Q: Which surface does the nanobody cover on this bacterial plasmid stabilization system protein?

Target: MNYRVVFSSQAQEQLVELYRYIAEAASHDVAAQYTDAIVSYCESLRTFPLRGTPRDDVRPGLRITNYRKRTVIAFAVDADMVSIIGIFYGGRDHEALLREGGGIA

Starting nanobody: EVQLVESGGGVVQPGGSLRLSCAASGFSLGSYLMAWYRQAAGIERELIASIANRVVIHYVDSVKGRFTISRDNSENTMYLQMNSLRAEDTGLYYCARLEVFTYELDYWGQGTLVTVSS

In silico complex, binder last:
């Protein structure tokens, strides 16, 4: 079964923020390679979307997986779609942000 | 030396299509924030589309749904597919490399002219 992988506007903004952080800390080439690898990892969920850890205790329907220890990827699976909700780098408190994002209209 | 060379402009009827190309040299196009600008007579250049990666793509409302930005990193080339062209799309089209923090133009090409007229 093939799922569509979509990136929320929040996840898209977080990718740009991460790119900027790495480009400043290292180089544009390193930033591009790292963020492209994260995108590829997220897209791999279309064939095995139930990996990672369910975290319904944080937000109903939430799943969390890691990319290379430092990056937490928050996503949900609905019907034929995998929604990338957030991409959290560098020890950010993803649980607090995901609870607030889910509770505020 | 960083160079950007646009091509693919021309004269087309309303409703027609064109594909613009931007060949980059002196840097890896895939590692930078890239954009297309257009300039109509008497108007300042306007950003119309930008690409940071295959997921993070932006379009201004006037072209959204009609134009598609893309790139081929193996060819070091960026593209703009323009469909359903209108007279107001007439102008000089530039590709550009943007500075990631300021969105200021870092480098740009000489432009390719697109004329939409009946």
């Amino acid at each position: 079964m093939n799922y569509r992988v979509v990136f929320s506007s929040q996840a898209q903004e977080q990718l740009v923020e991460l790119y900027r952080y790495i480009a400043e800390a290292a180089s544009h080439d390193v930033a591009a390679q790292y963020t492209d690898a994260i995108v590829s990892y997220c897209e791999s969920l279309r064939t095995f979307p139930l990996r990672g850890t369910p975290r319904d205790d944080v937000r109903p329907g939430l799943r969390i997986t890691n990319y290379r220890k430092r990056t937490v990827i928050a996503f949900a699976v609905d019907a034929d779609m995998v929604s990338i909700i957030g991409i959290f780098y560098g020890g950010r408190d993803h649980e607090a942000l995901l609870r607030e994002g889910g509770g505020i209209a | 030396e960083v160079q950007l060379v646009e091509s693919g402009g021309g004269v087309v009827q309303p409703g027609g299509s064109l594909r613009l190309s931007c060949a980059a040299s002196g840097f890896s196009l895939g590692s930078y924030l890239m954009a297309w600008y257009r300039q109509a007579a008497g108007i300042e250049r306007e950003l119309i589309a930008s690409i940071a990666n295959r997921v993070v793509i932006h379009y201004v409302d006037s072209v959204k749904g009609r134009f598609t930005i893309s790139r081929d990193n193996s060819e070091n080339t960026m593209y703009l597919q323009m469909n359903s062209l209108r007279a107001e799309d007439t102008g000089l089209y530039y590709c550009a490399r943007l500075e990631v923090f300021t969105y200021e133009l870092d480098y740009w090409g000489q432009g390719t002219l697109v004329t939409v007229s009946s």

A: A mostly helical face, with hydrophobic residues such as L15, V16 and V39 among charged ones such as R20, E24 and E43, plus F7 from a strand. All three CDR loops reach it. The structures are computed, so every effect on binding is a prediction rather than a measurement. Numbering runs sequentially along each chain, not by an antibody scheme.

Q: What does the nanobody mutation V56M do in CDR2?

A: Predicted affinity decreases. V56 rests against the target's Q12, L15 and V16, and with methionine the complex cannot be modeled reliably. The longer side chain may not fit there, and valine stays.

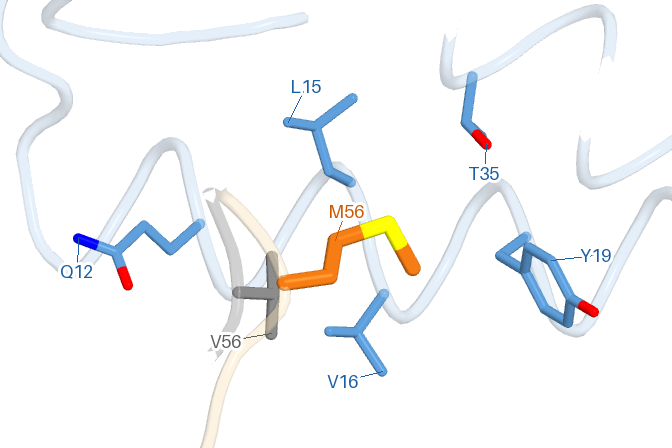
V56M is shown with the old side chain in gray, the new one in orange, and target residues including Q12, L15 and V16 in blue. Throughout, dashed lines are the polar contacts of just the one model drawn; a bond that most other predictions lack is treated as absent in the text.

Q: And V56I?

A: That is also expected to hurt. Isoleucine keeps valine's branching and adds just one carbon, yet the nanobody's placement becomes uncertain. Both results suggest limited room against this helix, so V56 remains.

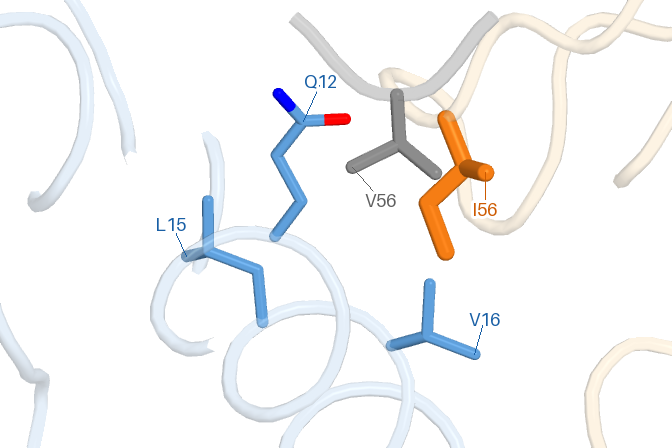
V56I is overlaid on the earlier design's pose, beside target Q12, L15 and V16.

Q: What about E99D in CDR3?

A: It brings a predicted gain, and this becomes the working design. The side chain shortens while keeping its negative charge. Neither version touches the target consistently, so the contacts don't explain the benefit.

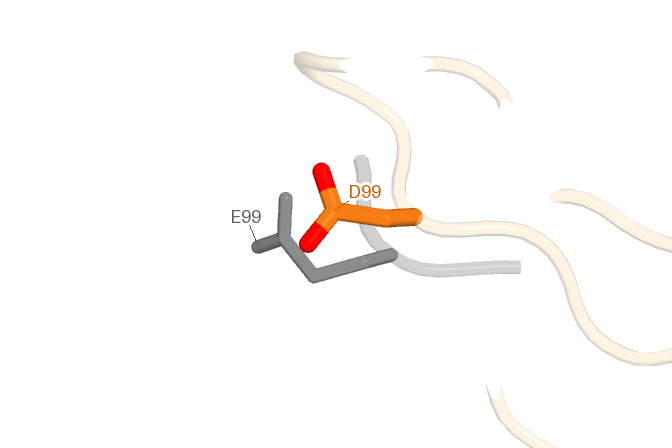
E99D is shown with no target residue near enough to draw.

Q: How does F101D fare in the same loop?

A: Predicted affinity decreases sharply, so F101 is kept. Its ring lies against the target's R20 and E24, while the aspartate design has no dependable bound arrangement. Losing that broad surface and bringing a negative charge toward E24 could both contribute.

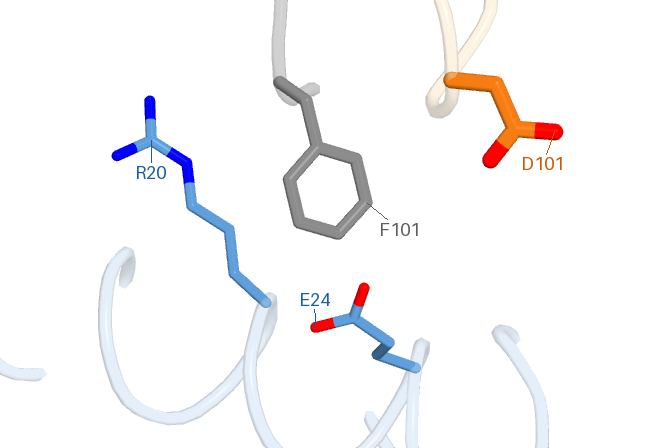
F101D is superimposed on the earlier design's pose, with target R20 and E24.

Q: Back in CDR2, what happens with V55W?

A: A large predicted loss rules it out. V55 meets a hydrophobic patch formed by the target's F7 and V39. Tryptophan yields no convincing complex, perhaps because its double ring is too bulky for the space.

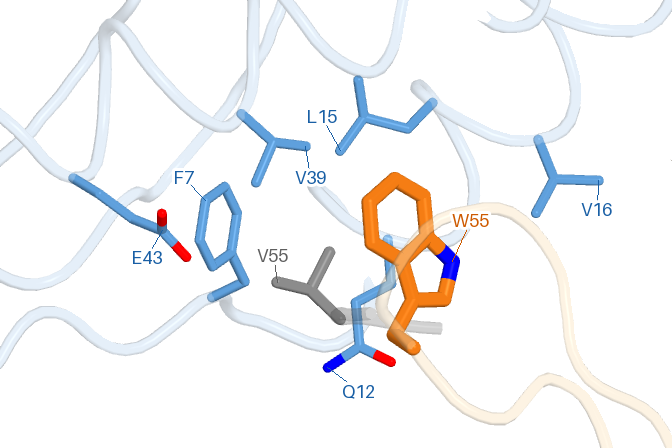
V55W appears among target residues including F7, L15 and V39.

Q: And V55L?

A: It too is predicted to be very harmful. Leucine is hydrophobic like valine, but longer and branched farther from the backbone. Its position is uncertain, so a shape mismatch with target F7 and V39 is only an inference. Valine stays.

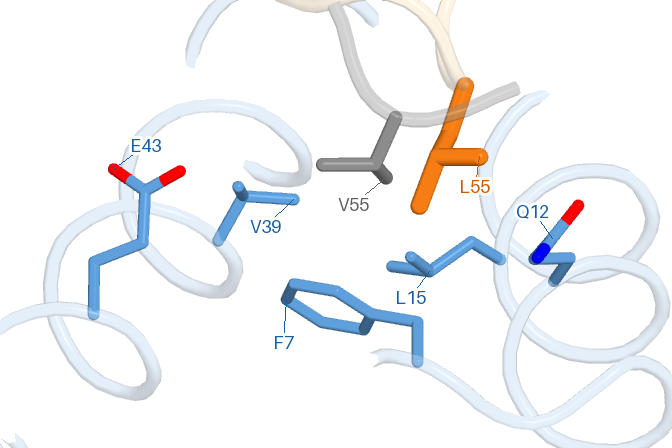
V55L is shown near target F7, Q12, L15, V39 and E43.

Q: What does L98I/L105A do in CDR3?

A: Predicted affinity increases, and both mutations join the working design. Neither position contacts the target steadily before or after, but the nanobody's F101 now reaches target A23. The pair may adjust how the loop sits, though their separate contributions are unknown.

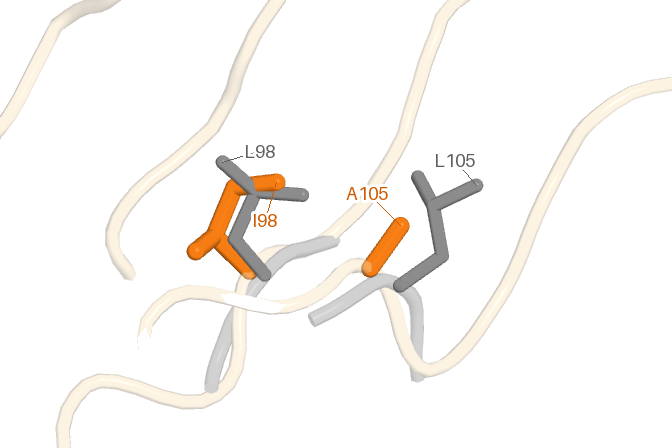
L98I/L105A is shown without target residues, as none lies close enough.

Q: How about V55G?

A: It is expected to hurt badly and is dropped. Glycine removes the side chain that touches target F7 and V39 and makes the backbone more flexible, and no clear binding mode emerges. With both larger and smaller residues faring poorly, the site seems to need valine's size and shape.

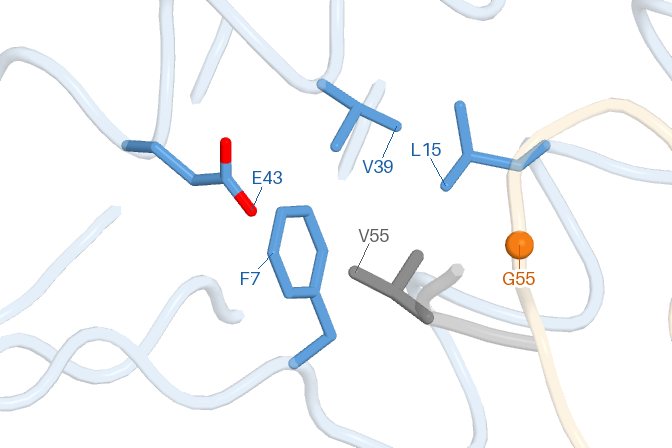
V55G is placed on the earlier design's pose, near target F7, L15, V39 and E43.

Q: What about its neighbor, with R54Y?

A: The predicted loss is large, and arginine stays. R54 leans on target V39, hydrogen-bonds to S40 and forms a salt bridge with E43. The tyrosine design cannot be placed with confidence. A rigid, neutral ring cannot supply that charge pairing, which may be the problem.

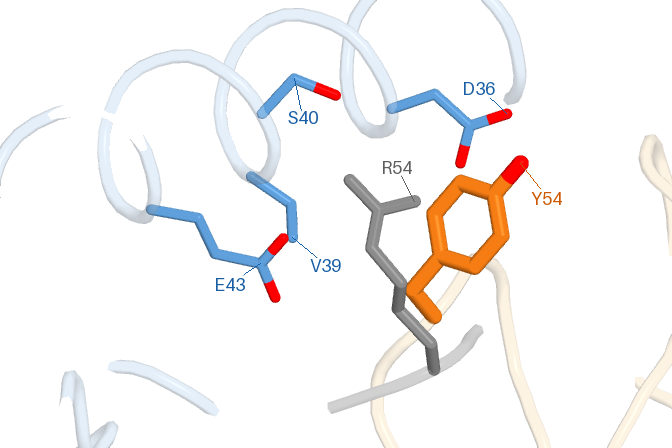
R54Y is shown with target D36, V39, S40 and E43.

Q: In CDR1, what is the effect of Y32L?

A: Predicted affinity decreases steeply. Y32 sits against the target's H28, and with leucine the bound geometry is unresolved. A flat aromatic ring may suit that histidine better than a branched chain does. The working design keeps Y32.

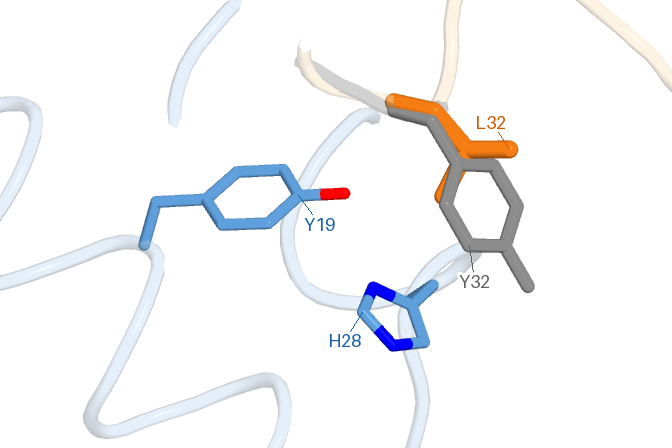
Y32L appears beside target Y19 and H28.

Q: What if CDR1 and CDR3 change together, in S31I/F101I?

A: The pair is predicted to be very harmful and is not kept. The nanobody's S31 hydrogen-bonds to target D29 and has a backbone hydrogen bond with Y19, while F101 covers target R20, A23 and E24. Isoleucine offers neither serine's hydroxyl nor phenylalanine's ring. No trustworthy complex results, and either mutation could be responsible.

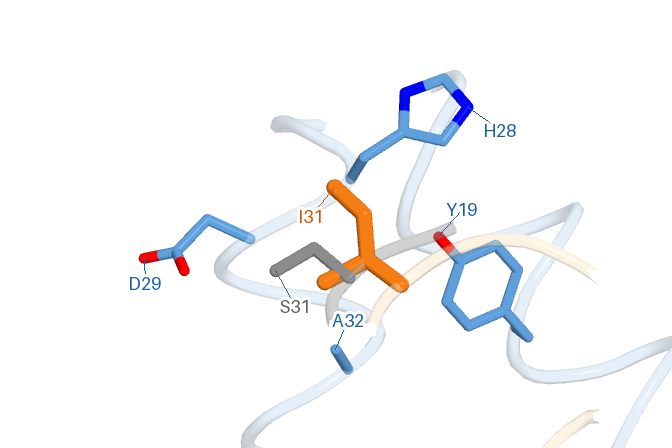
S31I is shown with target Y19, H28, D29 and A32.

Q: And V55L/V100M?

A: Another large predicted loss, so both valines stay. V55 normally meets target F7 and V39, and V100 in CDR3 nestles against Y19 and R20, with a backbone hydrogen bond to R20. The new contacts are too uncertain to describe. Since V55L alone is already expected to hurt badly, this says little about methionine.

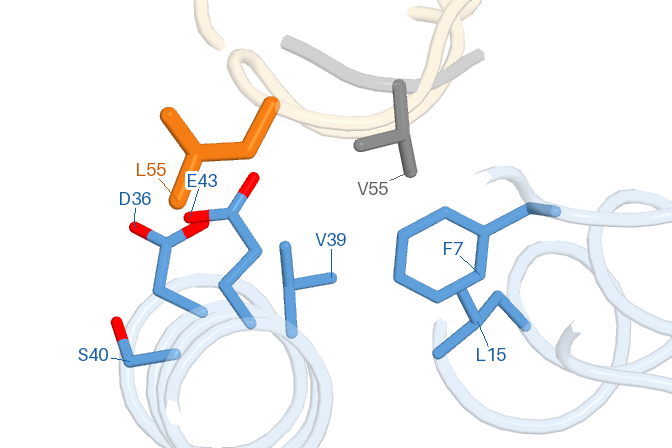
V55L is drawn with nearby target residues including F7, L15 and V39.

Q: What does A52L do in CDR2?

A: Predicted affinity increases greatly, and L52 enters the working design. Alanine makes no lasting contact, whereas leucine reaches the target's V16 and Y19. The nanobody's V55 also gains contact with target Q12 and L15, although S31 loses touch with H28. Leucine probably fills a gap, burying hydrophobic surface and seating CDR2 more snugly.

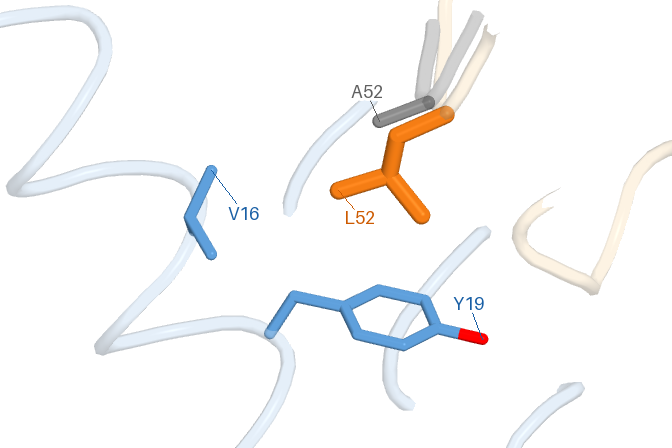
A52L is shown next to target V16 and Y19.

Q: How does V100D/Y103G in CDR3 compare with that?

A: It is expected to hurt severely and is set aside. Aspartate hydrogen-bonds to target H28 but gives up valine's contacts with Y19 and R20. Glycine removes the Y103 ring from R20, and the nanobody's F101 loses R20 and A23. The new hydrogen bond apparently cannot offset so much lost packing, though the blame can't be divided between the mutations.

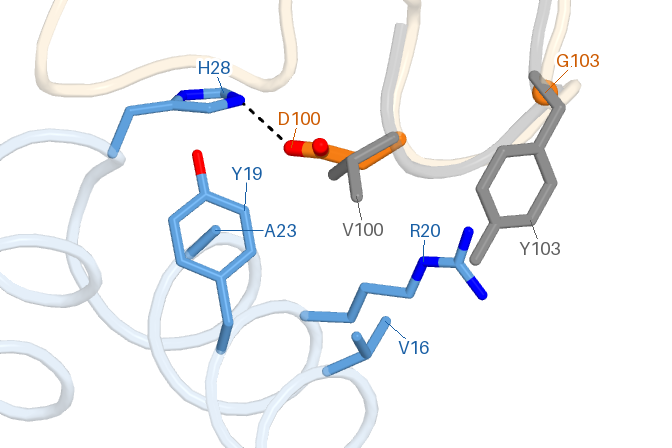
V100D/Y103G appears with target residues including Y19, R20, A23 and H28.

Q: What about Y32H/F101D?

A: Predicted affinity decreases, so neither is carried forward. Histidine preserves the contact with target H28, which the nanobody's S31 also regains. D101 trades the ring's packing across target R20, A23 and E24 for a salt bridge to R20, but lies near the negatively charged E24. Repulsion and lost packing would fit the earlier F101D result, though Y32H may contribute too.

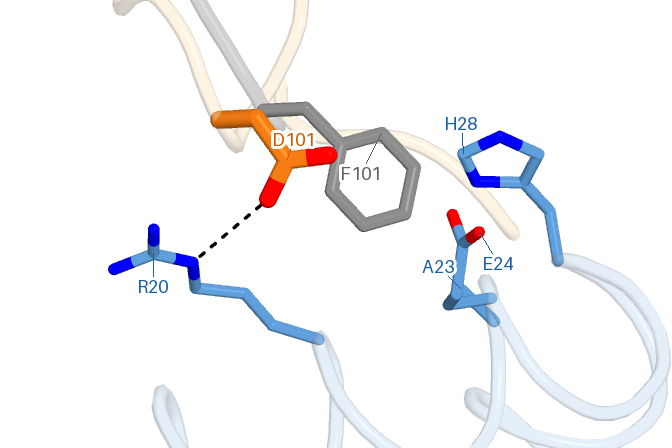
F101D is shown near target R20, A23, E24 and H28.

Q: And D99E/V100D?

A: The result is a large predicted loss, leaving the working design unchanged. D100 only grazes target R20, without valine's Y19 contact or the backbone hydrogen bond. Elsewhere, V55 loses target Q12 and L15 and F101 loses A23, while R54 adds packing against E43. A charge seems ill suited to position 100. Position 99 still makes no steady contact, but undoing E99D may add to the cost.

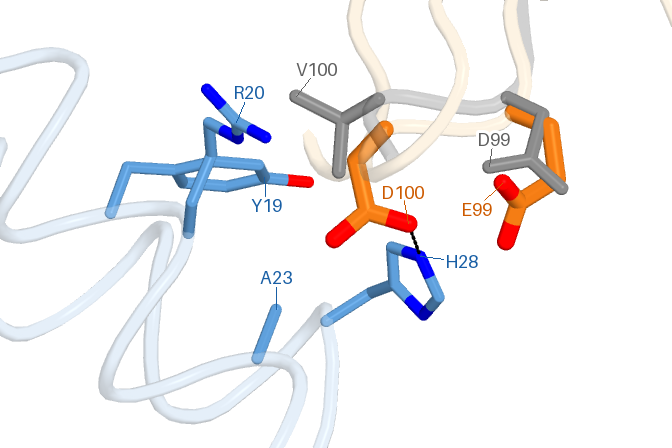
D99E/V100D is drawn with target Y19, R20, A23 and H28.

Q: What happens with R54K in CDR2?

A: It is predicted to be harmless, but with no clear gain the working design keeps arginine. Lysine retains the contact with target V39 and the salt bridge to E43, and lies against E43 as well, while the hydrogen bond to S40 disappears. Alongside R54Y, this suggests that a long, positive side chain matters more than that bond.

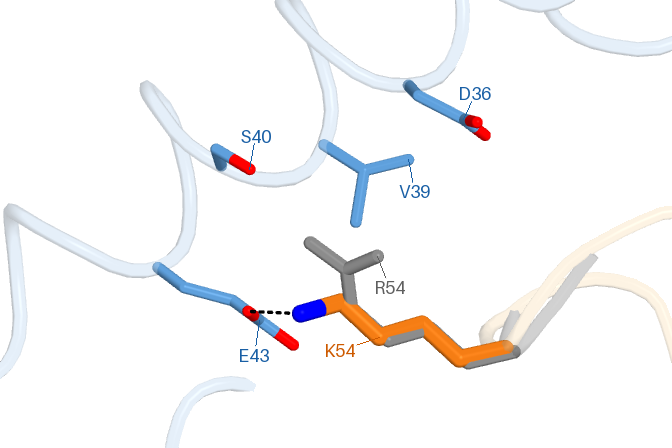
R54K appears beside target D36, V39, S40 and E43.

Q: How does S31W/L52I fare?

A: It is expected to hurt and is not adopted. Tryptophan keeps the backbone hydrogen bond with target Y19 and spreads over H28, D29 and A32, but loses serine's hydrogen bond to D29. Isoleucine touches Y19 without reaching V16, and the nanobody's V55 loses target Q12 and L15. Either mutation could account for the decline.

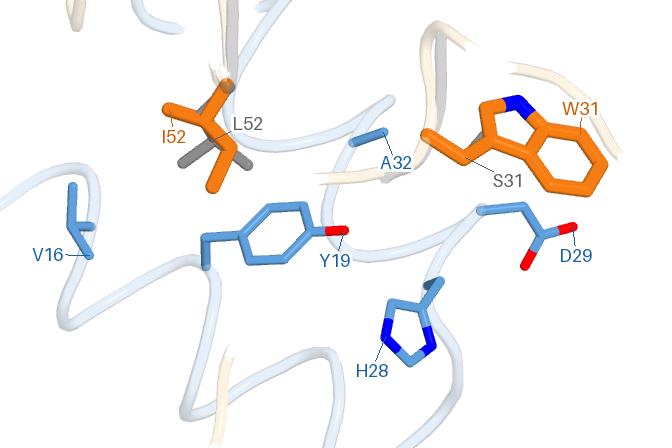
S31W/L52I is shown with target V16, Y19, H28, D29 and A32.

Q: Which design comes out best overall?

A: The one carrying A52L/L98I/E99D/L105A, which has a large predicted gain over the start and a confidently modeled interface. Of its mutated residues, only L52 steadily touches the target.

Final nanobody: EVQLVESGGGVVQPGGSLRLSCAASGFSLGSYLMAWYRQAAGIERELIASILNRVVIHYVDSVKGRFTISRDNSENTMYLQMNSLRAEDTGLYYCARIDVFTYEADYWGQGTLVTVSS

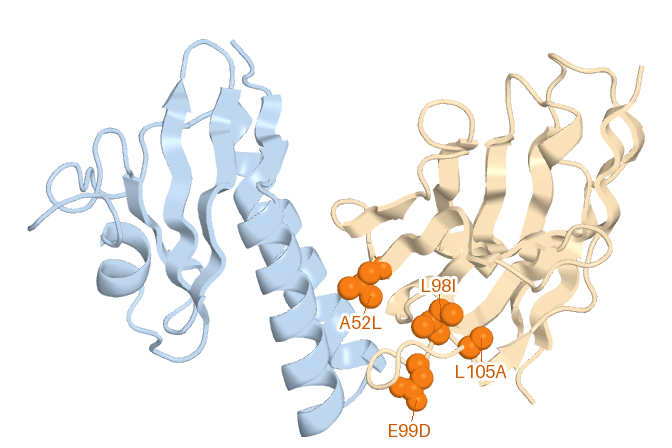
The whole final complex shows the target in pale blue and the nanobody in pale orange, with side chains that differ from the start as orange spheres.

Q: So what does this target want from a binder?

A: The predictions favor closely fitted hydrophobic residues in CDR2: leucine at 52 to reach target V16 and Y19, and valines at 55 and 56 for the surface formed by F7, Q12, L15, V16 and V39. Position 54 calls for arginine or lysine to pair with target E43.

In CDR3, they favor V100 and the aromatic F101 and Y103 gathered around target R20, with D99 and the I98/A105 pair apparently helping indirectly. In CDR1, they favor S31 hydrogen-bonding to target D29 and the Y32 ring against H28.

They argue against enlarging 55 or 56, removing the side chain at 55, putting tyrosine at 54 or leucine at 32, and placing aspartate at 100 or 101. Although the target's R20 is positively charged, the models prefer covering it with nonpolar and aromatic side chains to offering it an acid at either position.